Nanobody mutants against a phage tail assembly chaperone

The target is phage tail assembly chaperone protein (E, or 41 or 14): MSVYRVTPAHDPSVQVEFEVPIKGRQNPIFFSVPKLQYLPTDKADEFEEWLKENKDGDAKSDRKMTLKLIEMLVPKHLDALSKLTSGELDDISNHWFEMSKVTVPES

The starting binder is a nanobody, numbered sequentially along its chain: QWQLVESGGGLVQAGGSLRLSCTASGFAVEDNTIGWYRQTAGNEREWVAFIIPYNFIIFADSVKGRFTISRDNAKNTVYLQMNSLKPEDTAVYYCAAKIRNTDLKSWGQGTPVTVSS

Folding the sequences together gives this model.
């Protein structure tokens, strides 16, 4: 009998790490978030409810989604990260989504 | 360059089901937000559902529990499965994509759905 081992969400292999320089700070912010498919169910449910309230897609909806996820997952950095430029927020979201794309070869 | 083509609309009796397809060209459906909207004569388009990258899925309250949405990345296609259809679901259904990190949206031409009582 074989047992399949489930990868835990905090395993480094399913975490995405960021280093974010902040204007006016000597040291950058470092934080780690799970790949998007590894969000805890309660956080995923909260995000989906938030999306229903914010369903009017506009040009900046990607940034709003990113800041909401930051609020839910790394709230201590929200104030500093919410002040980033649109280019910096896009950079964070694009990397997070790209690292969350899973093409897992079947053995 | 960027295109969406809907299909699968038609006439169905109340309580029936239809599956709509939205096939994209020029961009990947898995990388972008894909939405379904519907419009009846004399009214503004009404949002129906979104599928956001990595399968975040939200529905308008009027269709929640009756409609589901899925994605086939190999066919670059998003599906809207419509069950337990009601006459008030009669509309032209549009898919739309919000292209990530841009102001650009792409719309399909629409597929009509008629639900008879």
């Amino acid at each position: 009998m074989s047992v399949y081992r489930v990868t835990p969400a905090h395993d480094p292999s399913v975490q995405v790490e960021f280093e974010v320089p902040i204007k006016g700070r000597q040291n950058p912010i470092f934080f780690s978030v799970p790949k998007l498919q590894y969000l805890p169910t309660d956080k995923a449910d909260e995000f989906e409810e938030w999306l229903k309230e914010n369903k009017d897609g506009d040009a900046k909806s990607d940034r709003k989604m990113t800041l909401k996820l930051i609020e839910m997952l790394v709230p201590k950095h929200l104030d500093a990260l919410s002040k980033l430029t649109s280019g910096e927020l896009d950079d964070i979201s694009n990397h997070w989504f790209e690292m969350s794309k899973v093409t897992v070869p079947e053995s | 360059q960027w295109q969406l083509v809907e299909s699968g609309g038609g006439l169905v009796q109340a309580g029936g089901s239809l599956r709509l397809s939205c096939t994209a060209s020029g961009f990947a459906v898995e990388d972008n937000t894909i939405g379904w909207y519907r419009q009846t004569a004399g009214n503004e388009r009404e949002w129906v559902a979104f599928i956001i990258p990595y399968n975040f899925i939200i529905f308008a309250d009027s269709v929640k529990g009756r409609f589901t949405i899925s994605r086939d990345n190999a066919k670059n296609t998003v599906y809207l499965q419509m069950n337990s259809l009601k006459p008030e679901d009669t509309a032209v259904y549009y898919c739309a994509a919000k292209i990530r990190n841009t102001d650009l949206k792409s719309w399909g031409q629409g597929t009509p759905v008629t639900v008879s009582s």

All structures and effects on binding described here are computed predictions, presumably reasonable guesses, and none has been measured.

The first mutant is R100W in CDR3, where the binder's arginine lies against target F97. The predicted verdict is a large loss, and the starting design remains the running best. The mutant cannot be placed reliably on the target, so its contacts are unknown. Tryptophan might seem a natural partner for phenylalanine, but its broad, rigid ring probably cannot follow the path of a slender arginine or replace its polar tip.

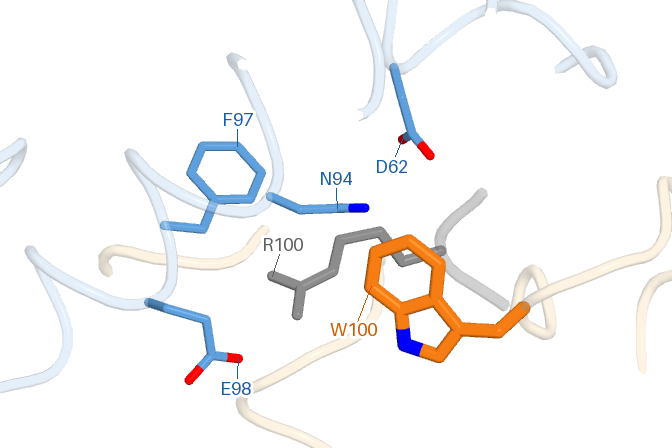
R100W is laid onto the earlier design's pose, with the old side chain in gray, the new one in orange and target D62, N94, F97 and E98 in blue. Dashes in these pictures mark polar contacts in a single prediction; the text counts only contacts that most of the models share.

N101T changes the next CDR3 residue, which hydrogen bonds to target D90 and N94, rests against D90 and bonds to target D62 through its backbone. When introduced into this binder, N101T is predicted to impair binding severely, and it is dropped. No dependable model of the complex emerges. Threonine is shorter and branches close to the backbone, so it plausibly falls short of the amide's partners while also crowding the loop.

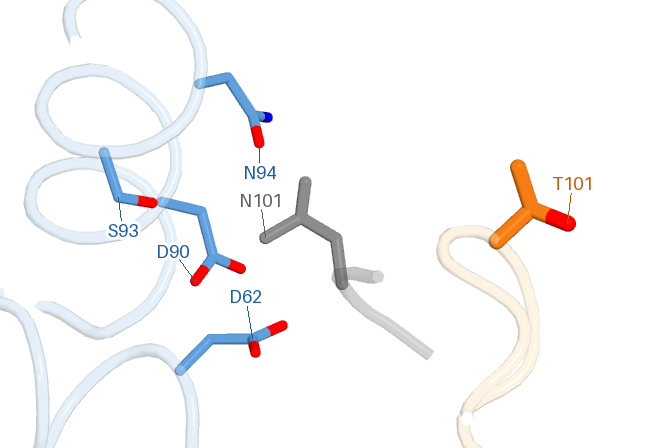
N101T is overlaid on the earlier pose beside target D62, D90, S93 and N94.

I57W enlarges a CDR2 residue that only grazes target E48. The modelled interface after I57W is much less stable, so isoleucine stays. The binding position becomes uncertain, and so slight an original contact does not explain the loss. The large ring may disturb the binder's neighbouring F56 and I58, which both press on the target.

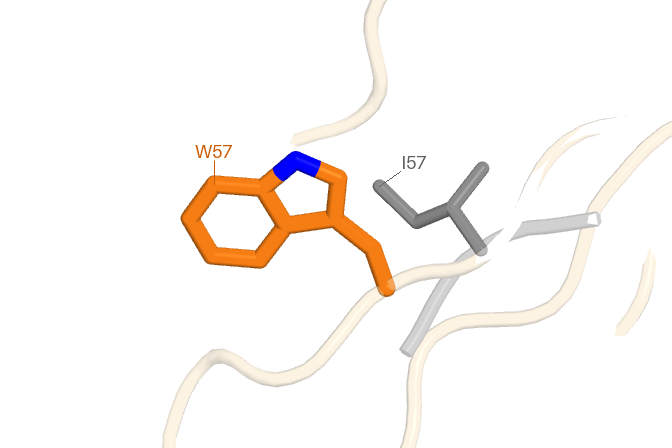
I57W is shown with no target residue close enough to draw.

F56L alters the CDR2 phenylalanine that sits among target L36, L39, A44, F47 and E48. The prediction leaves this binder far less able to bind the target, and F56 is kept. There is no trustworthy pose from which to read new contacts. Leucine is still hydrophobic, which suggests that this mostly nonpolar patch needs the size and flat face of a ring as well.

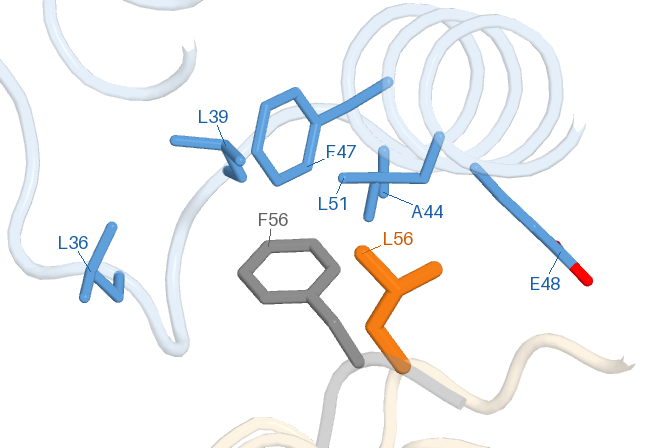
F56L is shown among target L36, L39, A44, F47, E48 and L51.

N101G removes the CDR3 side chain that hydrogen bonds to target D90 and N94. Its predicted grip on the target is looser than before, and the running best is unchanged. The complex is again poorly defined. Both replacements give up the amide, a likely shared cause, and glycine may cost less than threonine because it adds no awkward branch.

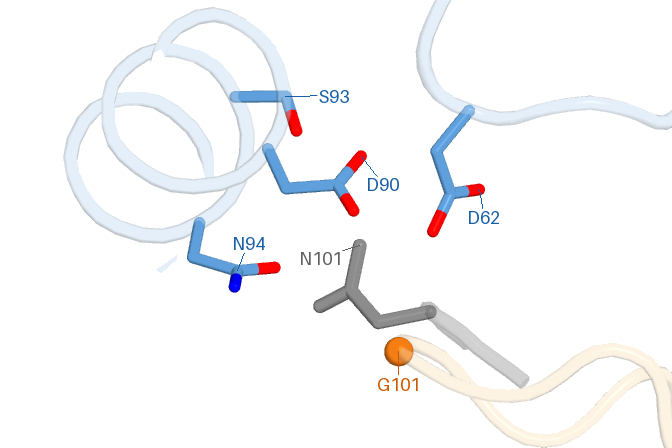
N101G is shown with target D62, D90, S93 and N94.

Y54R replaces a CDR2 tyrosine that touches target L36, F97, S100 and K101 and hydrogen bonds to the backbone of F97. In the prediction, Y54R behaves as a badly compromised binder and is set aside. It finds no convincing position on the target. A long, positively charged side chain is probably unwelcome between the target's nonpolar L36 and F97 and its positive K101.

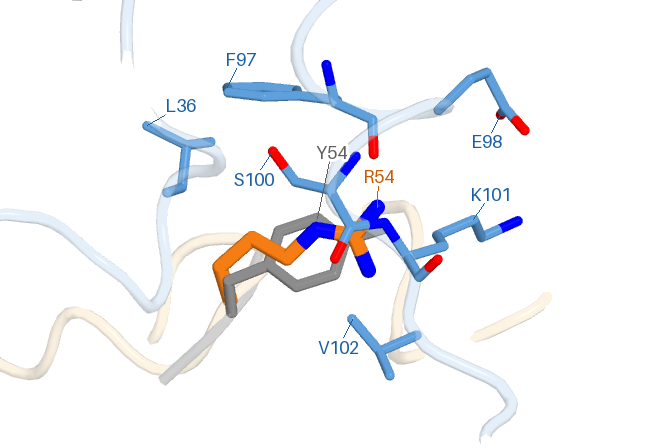
Y54R is laid onto the earlier pose near target L36, F97, E98, S100, K101 and V102.

Y54S puts a small polar residue in place of the same tyrosine, beside target L36 and F97. The computed verdict is a loss, so the mutation is not kept. With no reliable pose, the cause is unclear. Serine avoids arginine's bulk and charge, which may explain the milder penalty, but its hydroxyl could be a poor match for these nonpolar neighbours.

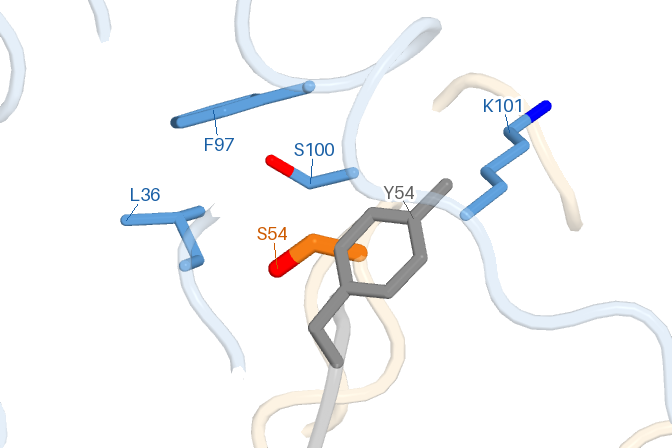
Y54S is shown with target L36, F97, S100 and K101.

I52Y changes a CDR2 residue in contact with L51 and M65, both in target helices. When introduced into this binder, I52Y is predicted to improve binding greatly, and it becomes the running best. The tyrosine meets the same two residues, and its larger ring plausibly fills the space against them more completely. Elsewhere, binder I57 gains a backbone hydrogen bond to target E48. Binder N101 loses its hydrogen bond to target D90, which suggests that this particular bond is dispensable.

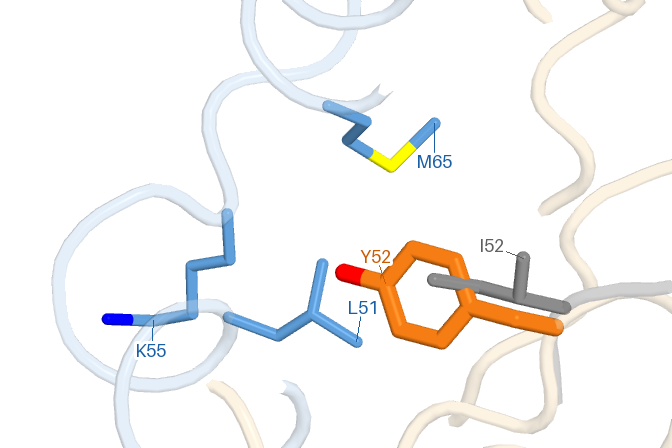
I52Y is shown with target L51, K55 and M65.

I58R, made on the I52Y design, replaces a CDR2 isoleucine that lies against target E48, L51, K52 and K55. The predicted interface after I58R is far less stable, and I58 is retained. The model offers no dependable arrangement of the two proteins. Although arginine could in principle pair with target E48, it probably sacrifices compact packing on L51 and brings positive charge close to the two target lysines.

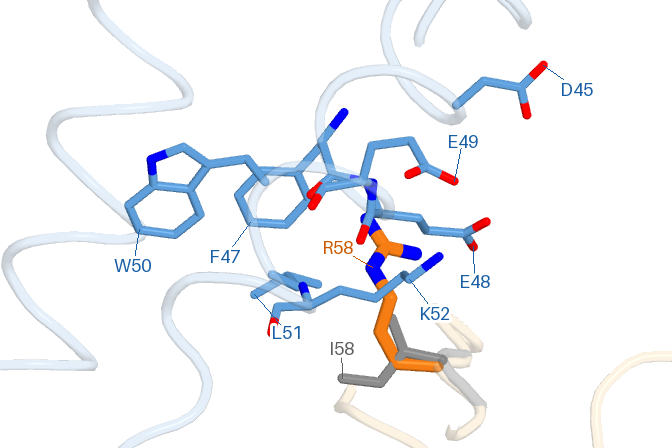
I58R is overlaid on the earlier pose, with target residues including F47, E48, L51 and K52.

I99H changes a CDR3 residue that has only a glancing contact with target D62. This mutant is expected to be about as able to bind the target as the running best, and it is not carried forward. Histidine likewise just brushes D62. The side chain here seems to contribute little to the interface in either form.

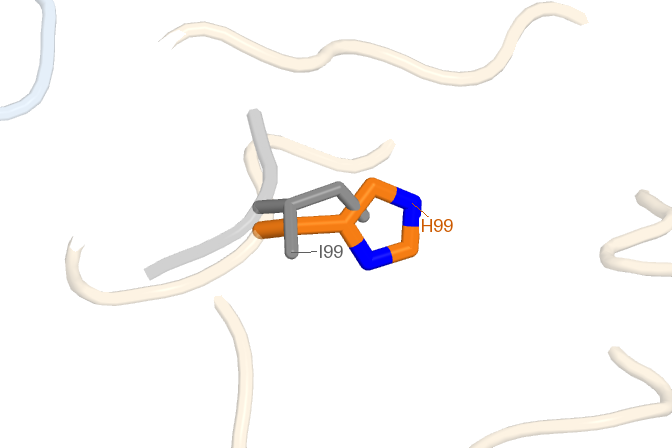
I99H is shown without target residues, as none lies near enough.

R100E reverses the charge of the CDR3 arginine, which in the running best hydrogen bonds to target N94 and leans on F97. The mutant's modelled grip is far looser than before, so arginine stays. Glutamate makes no lasting contact, and binder K98 loses its contact with target G57 and its hydrogen bond to the backbone of D58. Binder F56 picks up target L36 and binder K64 is no longer near the like charge of target K52, but these changes do not compensate. Taken with R100W, this suggests a need for arginine's reach and hydrogen bond donors on a rather acidic face of the target.

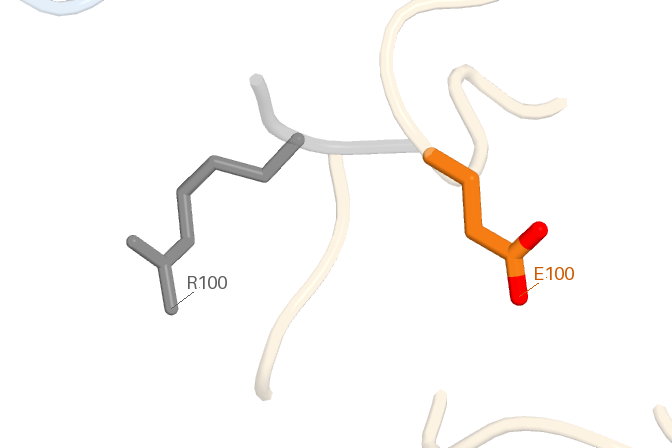
R100E is shown with the old binder laid onto the new pose and no target residue in drawing range.

K98H replaces a CDR3 lysine that touches target G57 and D58, hydrogen bonds to the D58 backbone and forms a salt bridge with D62. K98H behaves as an improved binder in the prediction and joins I52Y in the running best. The histidine sits against target G57, D58 and D62, with hydrogen bonds to the G57 backbone and to D62. A compact ring that both packs and bonds along this loop is apparently worth more than a salt bridge on a flexible lysine.

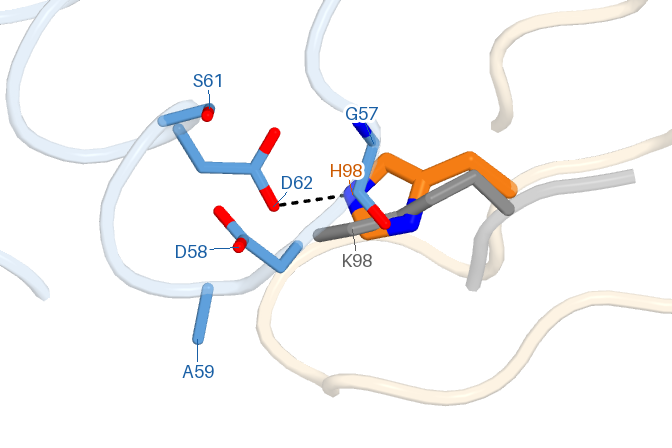
K98H is shown with target G57, D58, A59, S61 and D62.

Y52M exchanges the CDR2 ring that covers target L51 and M65 for a flexible hydrophobic chain. The predicted verdict is a large loss, and Y52 remains. Methionine only skims target F47 and the binder shifts, so that its I58 loses target K55 and its K105 loses target G57. Tyrosine outranks both isoleucine and methionine here, which points to the shape and rigidity of the ring mattering beyond hydrophobicity.

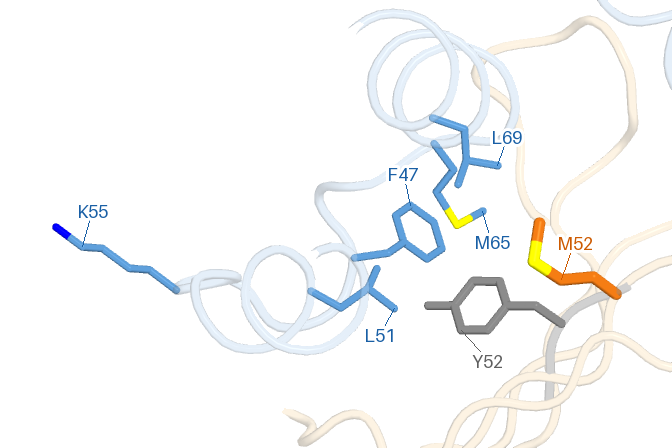
Y52M is shown with target F47, L51, K55, M65 and L69.

Y54G strips away the CDR2 tyrosine, which now contacts target L36, F97 and S100 and hydrogen bonds to the backbone at F97 and K101. When introduced alongside I52Y and K98H, Y54G is predicted to improve binding, and it is carried forward. Glycine hardly reaches target L36 and F97, but binder F56 gains contact with L36. Glycine may let the turn adopt a backbone shape that is difficult for other residues and seat F56 better. Serine and arginine were tried on the starting design, so the different background may also contribute to the contrast.

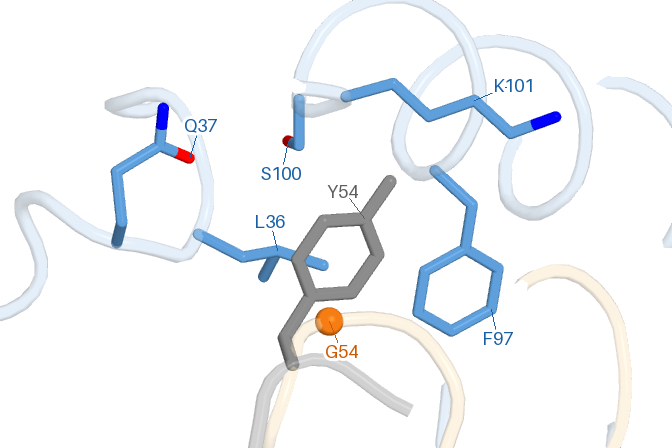
Y54G is shown with target L36, Q37, F97, S100 and K101.

T102N alters a CDR3 residue whose backbone hydrogen bonds to the backbone of target A59. The computed interface after T102N is much less stable, and the mutation is discarded. The asparagine holds no consistent contact, and the binder sits on the target differently. Although the original bond involves only backbone atoms, threonine's branched side chain probably helps hold the loop in the shape that makes it possible.

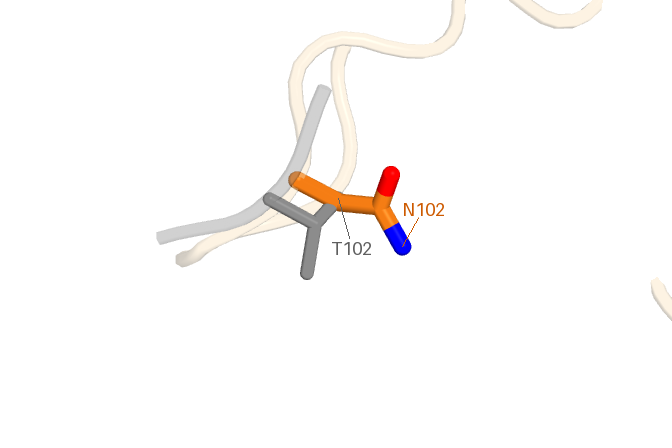
T102N is shown with the old binder overlaid on the new pose and no target residue near enough to appear.

K105L replaces the CDR3 lysine that rests on target G57. K105L is predicted to behave about the same as the running best, which keeps its lysine. Leucine makes no persistent contact with the target, so the contact with G57 appears to be worth little.

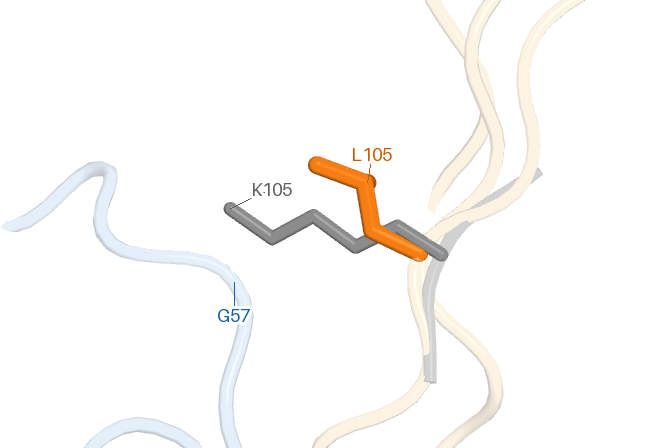
K105L is shown with target G57.

The best design overall carries I52Y, Y54G and K98H. It is predicted to bind far better than the start, and its interface is modelled with confidence.

Its sequence is: QWQLVESGGGLVQAGGSLRLSCTASGFAVEDNTIGWYRQTAGNEREWVAFIYPGNFIIFADSVKGRFTISRDNAKNTVYLQMNSLKPEDTAVYYCAAHIRNTDLKSWGQGTPVTVSS

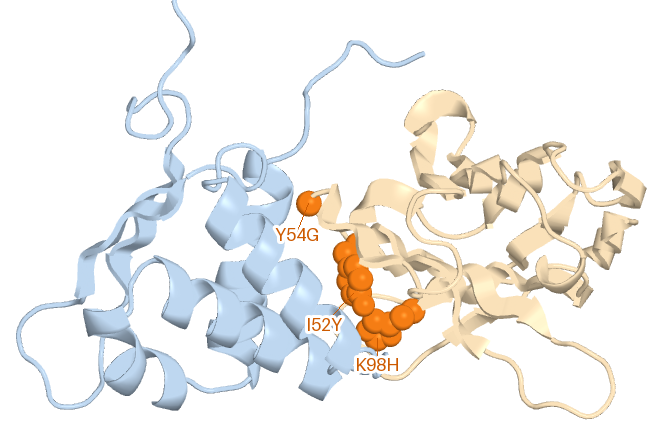
The whole final complex is shown with the target in pale blue, the binder in pale orange and the changes I52Y, Y54G and K98H as orange spheres.

The predictions favor a binder whose CDR2 covers the target's nonpolar surface. That means an aromatic ring at binder position 52 against target L51 and M65, phenylalanine at 56 against target L36, L39 and F47, and a compact hydrophobic residue at 58 beside target L51. Isoleucine is preferred to tryptophan at binder position 57. With Y52 and H98 present, glycine is preferred at 54 even though tyrosine touches more of the target.

In CDR3 the predictions favor closely fitted polar contacts. Binder H98 engages target G57, D58 and D62, binder R100 reaches target N94 and F97, binder N101 bonds to target N94 and D62, and binder T102 pairs its backbone with target A59. Binder positions 99 and 105 each tolerate the one substitution tried. The changes to avoid are losing the ring at binder position 52 or 56, placing arginine at 54 or 58 near the target's lysines, placing serine at 54, and replacing R100, N101 or T102, where even exchanges between asparagine and threonine are predicted to be very costly.